# A nanobody against a Bradyrhizobium DUF6894 domain-containing protein

Target sequence: MSRYFFHVVGGDREYRDDNGLRFDSSQDAAAHAAKIAAELAQDGDQYRGFAVVVTDEDDRELKRVFVKLTEASS

Starting nanobody sequence: QVQLVESGGGLVQAGGSLRLSCAASGSSISDYSMGWYRQAPGKQRELVAVIFYSSLIVYADSVEGRSTISSDNAKNTVYLQLSSLKPEDTAVYYCNARTWDLDNNGRLIQYWGQGTQVTVSS

Backbone model:
């Protein structure tokens, strides 16, 4: 189990995760990032093209999950 | 299930500050993406701030630098501190809890508070 950080980036904006969350694998962390990206897509059009970036404790990028560009709100 | 009760809204002059509170019961806020949303008359509801599972925090551009979301897991409460308030911040502010589970229609399960009115006079 390792600690992973979930940053949100887009254009010149960056929202850094200072706390992180523990997962058994980077694959589980990437699935978590996909859920964050889906939530952001529902929160507004301004997050289109943003990405959730998964890093380790040394700020090494492990995965990048893009916020979907066009999904009708439901 | 979680129940959410907002408080702290009111009438404030431009340039003023308010702290909104969202008291949660029934479940721990650390199990949710906890957020504040607002809806002004004639506008769609929009994100103000969200804290994802007590970790990552994202702010809407319109409140960047003028708001702080925080949580107190011991009190099971999420706060939104608003400062340098402007008349365009006038809206009903809603607390939201969102989780990984899906409802019968495949939508993310989420819970809303009743809303608290914030009115900023010039």

## The site

The site spanned a helical stretch of the target, from His32 to Tyr47, and neighboring strands and loops carrying Phe6, Val8, Tyr15 and Asp17. The binder's CDR2 lay across both regions, CDR1 and CDR3 met the helix around Glu39, and framework residues reached Arg13, Asp43 and Tyr47. Numbering is sequential along each chain, not an antibody scheme.

All structures and outcomes here were computational predictions, untested by experiment. Each trial made substitutions in the binder and was compared with the parent sequence, the best design up to that point.

## CDR3 against the helix

Trial 1 put lysine in place of Arg98, which had touched target Glu39 and paired with Asp43, and phenylalanine in place of Trp100, which had rested on His32 and Lys35. Predicted affinity increased, and this became the parent sequence. Lys98 formed a salt bridge with Glu39, while Phe100 additionally reached Ile36. Either change could have supplied the gain.

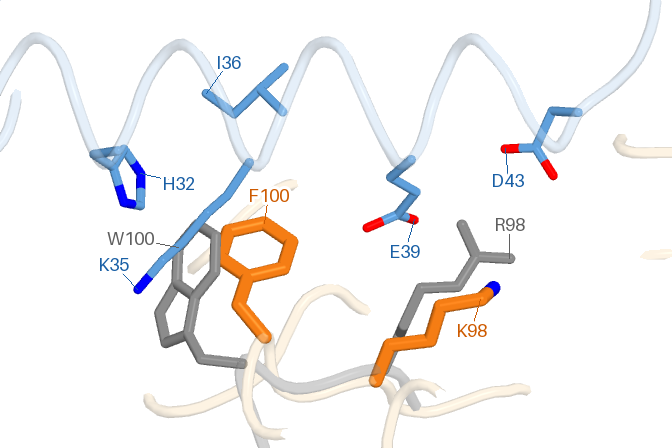
Lysine for Arg98 and phenylalanine for Trp100 near target His32, Lys35, Ile36, Glu39 and Asp43, with old side chains gray, new ones orange and target residues blue. Throughout, dashed lines are the polar contacts of just the one model drawn; a bond that most other predictions lack is treated as absent in the text.

## CDR2 and the flanking loops

Trial 2 placed phenylalanine at Leu56, which had nestled among target Phe6, Tyr15, Asp17 and Ile36, and arginine at Tyr59, which had contacted Tyr15 and Tyr47. Predicted affinity fell sharply. No reliable complex emerged, perhaps because the ring crowded the space around position 56.

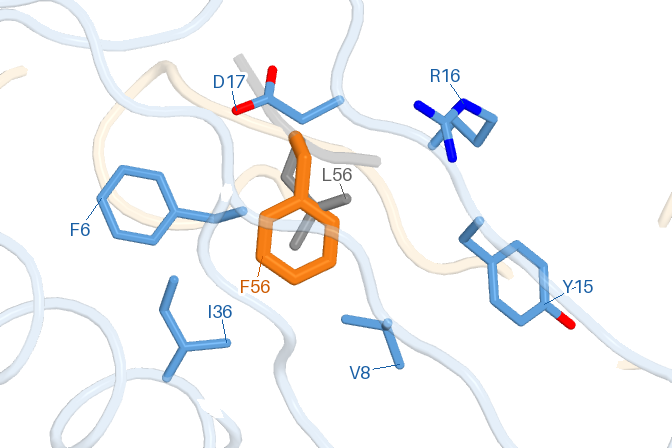
Phenylalanine for Leu56 beside target Phe6, Val8, Tyr15 and Asp17.

In trial 3, leucine replaced Phe52, which had covered target Ile36, Glu39 and Leu40, and arginine replaced Tyr53, which had leaned on His32. The variant was predicted to bind far worse, with no dependable placement. Losing both rings probably weakened packing against the helix.

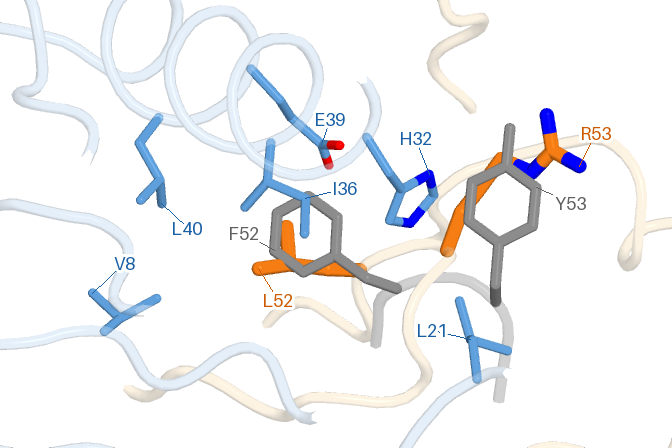
Leucine for Phe52 and arginine for Tyr53 near target His32, Ile36, Glu39 and Leu40.

Trial 4 tested aspartate in place of Ser33, a hydrogen-bond partner of target Glu39, and tryptophan in place of Leu108, which had grazed Gln42. The pair was expected to hurt. Trp108 gained packing on Ala38 and Gln42, but Asp33 brought a negative charge beside Glu39, a likely source of repulsion.

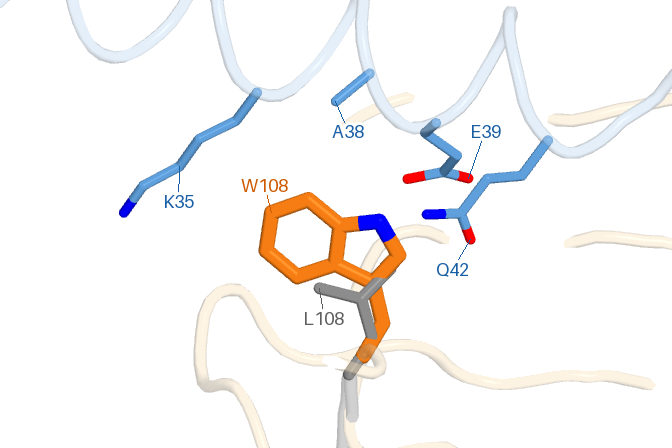
Tryptophan for Leu108 near target Ala38 and Gln42.

Trial 5 combined glycine in place of Ser33, the partner of target Glu39, with isoleucine in place of Leu56, by Phe6 and Tyr15. Predicted affinity dropped steeply, and the binding mode became uncertain. Glycine removed the hydrogen-bonding hydroxyl, though isoleucine's shape may also have fitted poorly.

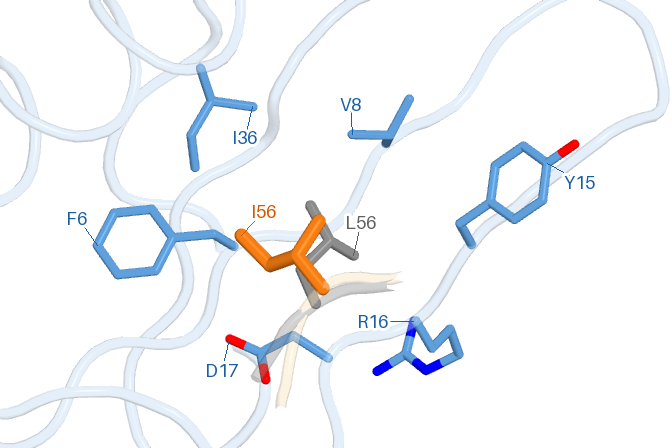
Isoleucine for Leu56 near target Phe6, Tyr15 and Asp17, with the variant overlaid on the parent's pose.

Trial 6 introduced lysine at Ile57, which had only brushed target Tyr15, and proline at Lys98, which had paired with Glu39. A large decrease in predicted affinity followed. Lys57 remained peripheral, while Pro98 touched Glu39 without a salt bridge. The missing charge or proline's backbone constraint may have been responsible.

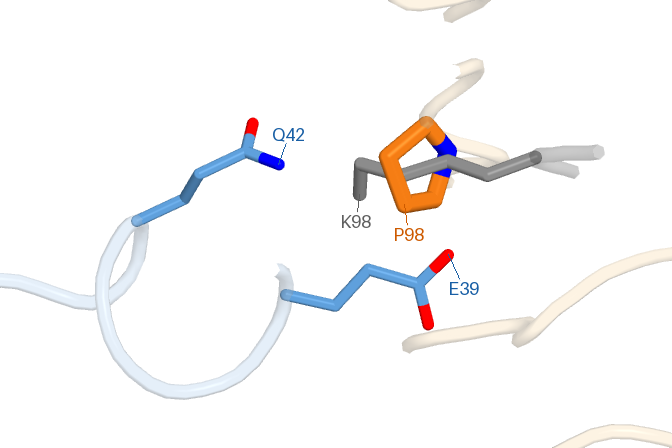
Proline for Lys98 near target Glu39 and Gln42.

Trial 7 used valine in place of Leu56, which had touched target Phe6, Tyr15, Asp17 and Ile36, and leucine in place of Asp103, which had no lasting target contact. Predicted affinity rose, and both substitutions were carried forward. Val56 traded Ile36 for Val8, and binder Tyr53 gained helix packing and a hydrogen bond to Glu39. Leu103 stayed clear of the target, so the smaller valine plausibly let CDR2 settle better, although its effect was not isolated.

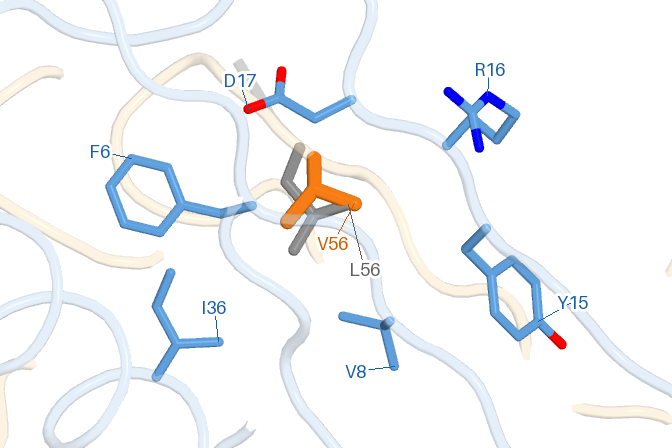
Valine for Leu56 among target Phe6, Val8, Tyr15 and Asp17.

## Binder position 52 and the Ile36–Leu40 patch

In trial 8, methionine replaced Phe52, on target Ile36 and Leu40, and lysine replaced Tyr59, whose backbone had bonded to Tyr15. Predicted affinity decreased. Both new residues kept those contacts, but binder Val56 lost target Phe6. A flexible chain may have supported CDR2 less well than a ring.

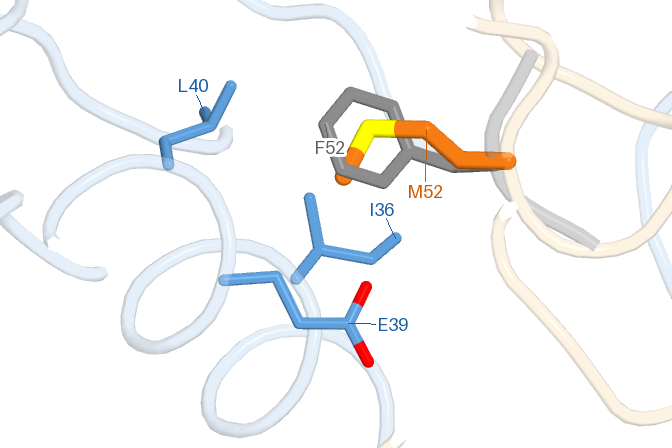
Methionine for Phe52 near target Ile36, Glu39 and Leu40.

Trial 9 put aspartate in place of Ser33, bonded to target Glu39, and isoleucine in place of Phe52, over Ile36 and Leu40. This was expected to hurt severely. The model found no convincing arrangement, possibly because charge repulsion compounded the loss of aromatic packing.

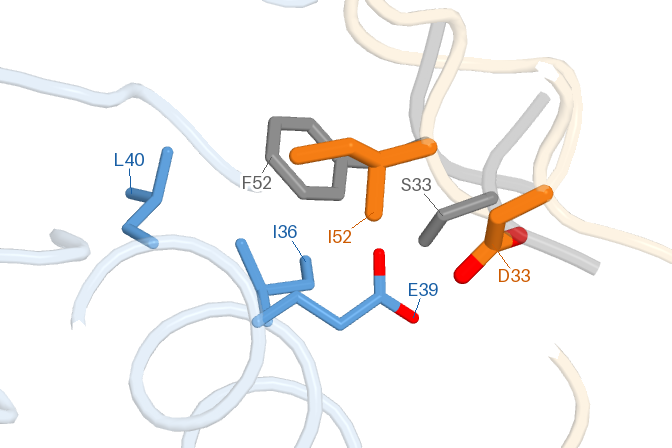
Isoleucine for Phe52 and aspartate for Ser33 near target Ile36, Glu39 and Leu40.

Trial 10 paired methionine in place of Phe52, on the same patch, with tryptophan in place of Ser54, whose backbone had bonded to target Asn19. Predicted binding was much worse. Those contacts survived, but binder Ser55 lost Asp17 and Val56 lost Phe6, suggesting that the loop had shifted, perhaps to accommodate tryptophan.

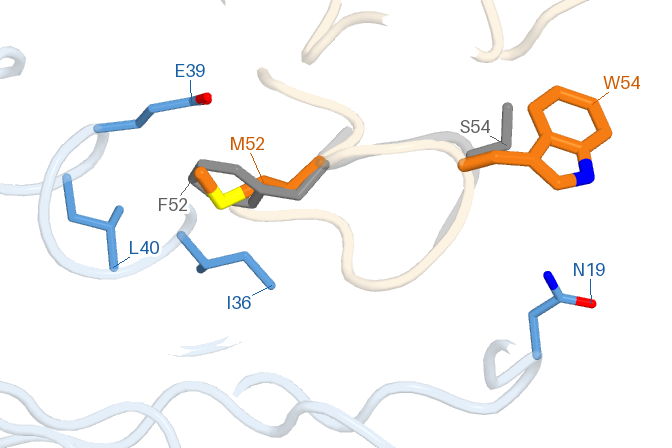
Methionine for Phe52 and tryptophan for Ser54 near target Asn19, Ile36 and Leu40.

For trial 11, threonine replaced Phe52, on target Ile36 and Leu40, and arginine replaced Tyr53, which had lain along His32, Lys35 and Ile36 and bonded to Glu39. Predicted affinity fell a long way, leaving no trustworthy pose. Two polar side chains were probably poor cover for the helix's nonpolar surface.

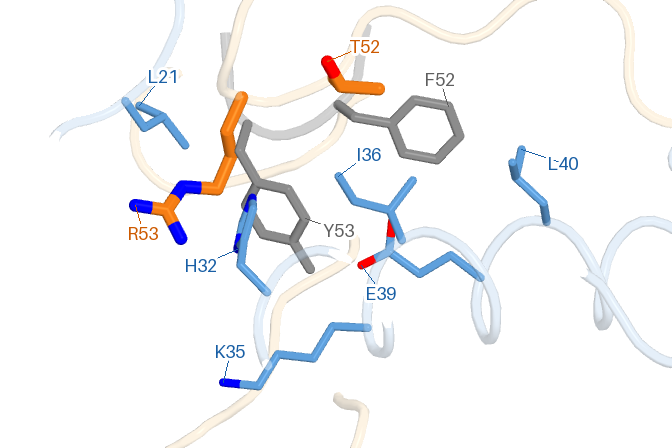
Threonine for Phe52 and arginine for Tyr53 near target His32, Ile36, Glu39 and Leu40.

Trial 12 tried leucine in place of Phe52, over target Ile36 and Leu40, and asparagine in place of Ser54, beside Asn19. The design was predicted to bind far worse. Asn54 preserved the backbone bond, whereas Leu52 touched Ile36 and Glu39 but missed Leu40. Hydrophobicity alone apparently did not replace the ring's reach.

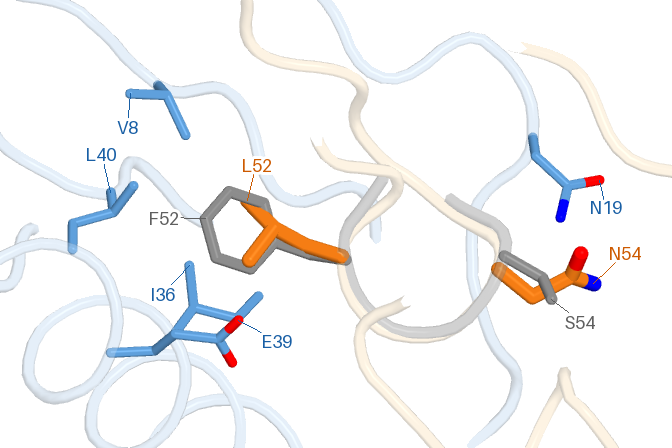
Leucine for Phe52 and asparagine for Ser54 near target Asn19, Ile36 and Leu40.

Trial 13 placed histidine at Phe52, on target Ile36 and Leu40, and tryptophan at Phe100, which by then had packed against Ala38 and Glu39. Predicted affinity went down. His52 kept the packing and bonded to Glu39, and Trp100 extended to Lys35 and Gln42. These added contacts did not explain the loss, though burying a polar ring may have been costly.

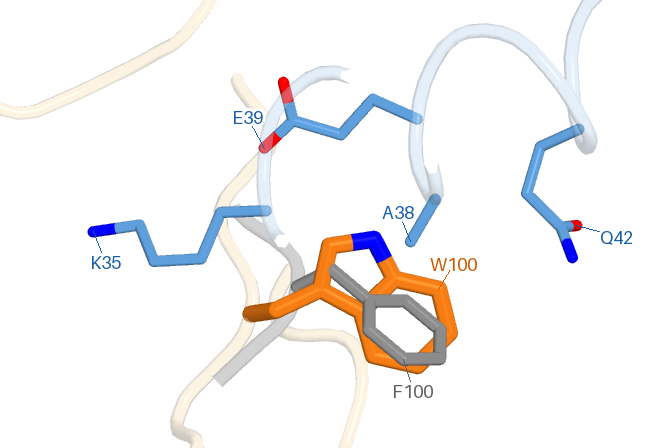
Tryptophan for Phe100 near target Lys35, Ala38, Glu39 and Gln42.

In trial 14, arginine replaced Phe52, on target Ile36 and Leu40, and tyrosine replaced Ser55, which had hydrogen-bonded to Asp17. Predicted affinity decreased greatly, and no credible complex formed. Either a charge on the nonpolar patch or bulk against the target's loop could have been the cause.

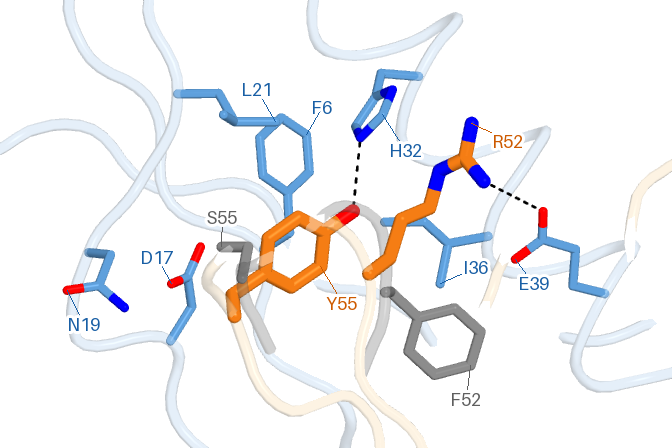
Arginine for Phe52 and tyrosine for Ser55 near target Asp17, Asn19 and Ile36.

## Around target Glu39 and the Asp17 loop

Trial 15 tested threonine in place of Ser33, bonded to target Glu39, and tryptophan in place of Leu108, at the fringe of Gln42. The variant was predicted to bind worse. Thr33 kept the bond, and Trp108 settled on Ala38 and Glu39 while binder Phe100 lost its packing on Glu39. The two rings may have competed for space.

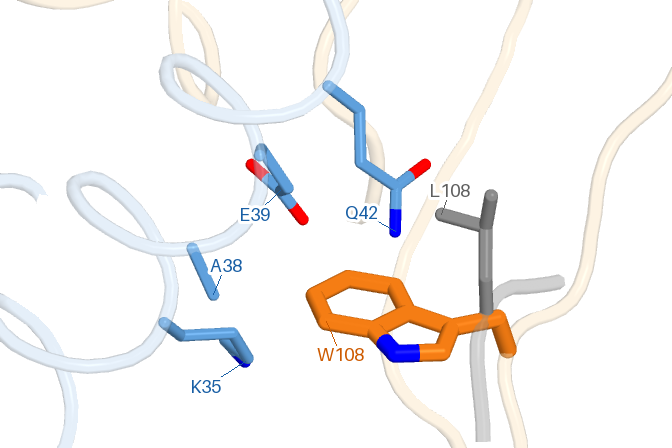
Tryptophan for Leu108 near target Ala38, Glu39 and Gln42.

Trial 16 put threonine in place of Ser55, the partner of target Asp17, and tryptophan in place of Phe100, on Ala38 and Glu39. The pair was expected to help and entered the parent sequence. Thr55 exchanged the hydrogen bond for packing on Asp17, Gly20 and Leu21, while Trp100 reached Lys35 and hydrogen-bonded to Glu39. Both plausibly improved the fit, suggesting that histidine had been the liability in trial 13.

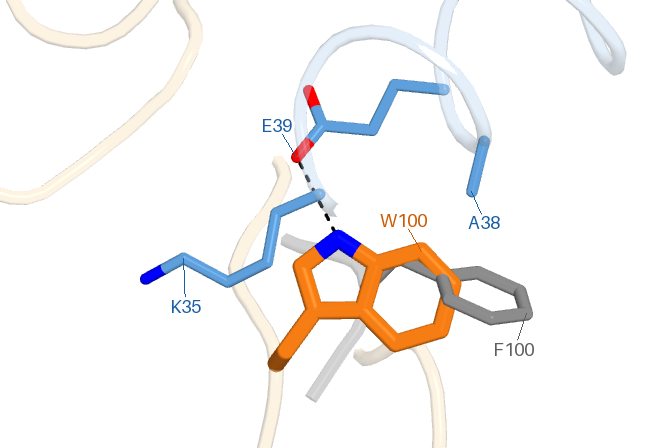
Tryptophan for Phe100 near target Lys35, Ala38 and Glu39.

Trial 17 introduced threonine at Ser33, bonded to target Glu39, and arginine at Tyr53, which had touched His32 and Ile36 and also bonded to Glu39. Predicted affinity fell. Thr33 retained its bond, but Arg53 contacted only His32, so lost tyrosine packing was a likely contributor.

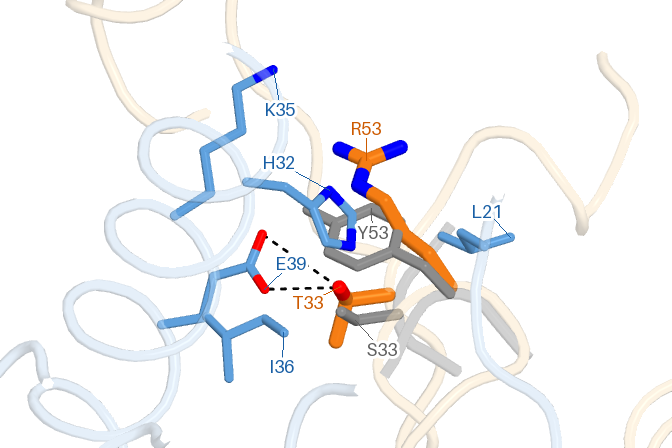
Arginine for Tyr53 and threonine for Ser33 near target His32, Ile36 and Glu39.

Trial 18 combined arginine in place of Tyr53, along target His32, Ile36 and Glu39, with asparagine in place of Lys98, which had rested against Glu39. Predicted affinity decreased sharply. Arg53 formed a salt bridge with Glu39 but approached the like-charged Lys35 and lost Ile36, while Asn98 left Glu39 for Gln42. The new bridge apparently could not offset those changes.

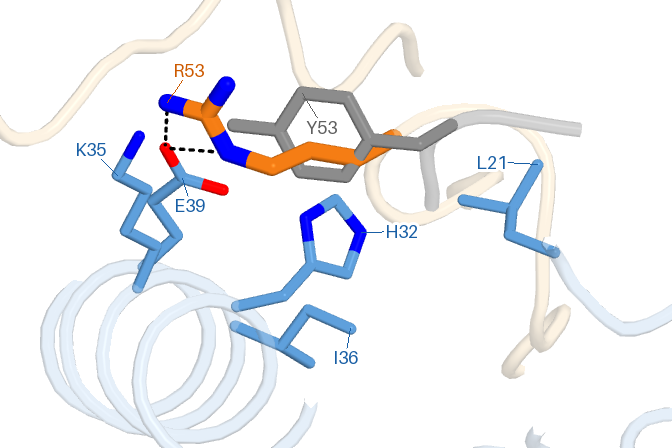
Arginine for Tyr53 near target His32, Lys35, Ile36 and Glu39.

## The whole interface

The best design came from trial 16. It had a confidently modelled interface and was predicted to bind far better than the start. It carried Thr55, Val56, Lys98 and Leu103, with position 100 back at tryptophan.

Its sequence: QVQLVESGGGLVQAGGSLRLSCAASGSSISDYSMGWYRQAPGKQRELVAVIFYSTVIVYADSVEGRSTISSDNAKNTVYLQLSSLKPEDTAVYYCNAKTWDLLNNGRLIQYWGQGTQVTVSS

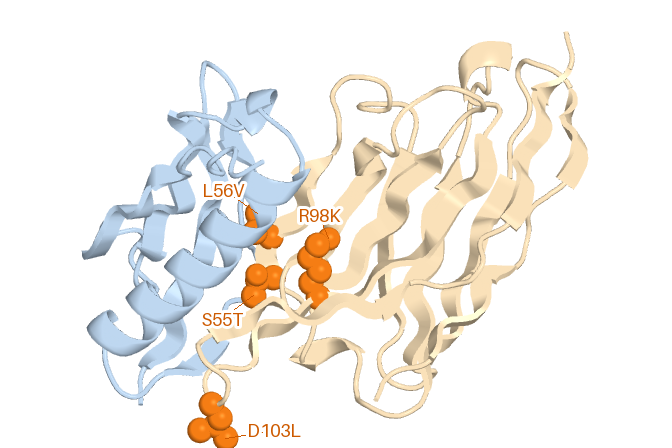
The final complex, with the target pale blue, the binder pale orange and side chains differing from the start as orange spheres.

Substitutions always came in pairs, so preferences at single positions remained inferences. The predictions favored phenylalanine at binder position 52, over target Ile36 and Leu40, and tyrosine at 53, along the helix. They favored compact residues toward the target's loop and strands: threonine at 55 against Gly20 and Leu21, and valine at 56 against Phe6, Val8 and Tyr15. Around target Glu39, they favored serine at 33 as a hydrogen-bond donor, lysine at 98 and an aromatic residue at 100. Binder Tyr37, Leu47, Val58, Tyr59 and Asp61 remained unchanged, contacting target Asp43, Tyr47, Val8, Tyr15 and Arg13.

The predictions argued against designs that replaced either ring at 52 or 53, set an acid at 33 beside target Glu39, put proline or asparagine at 98, or added large rings at 54, 55, 56 or 108.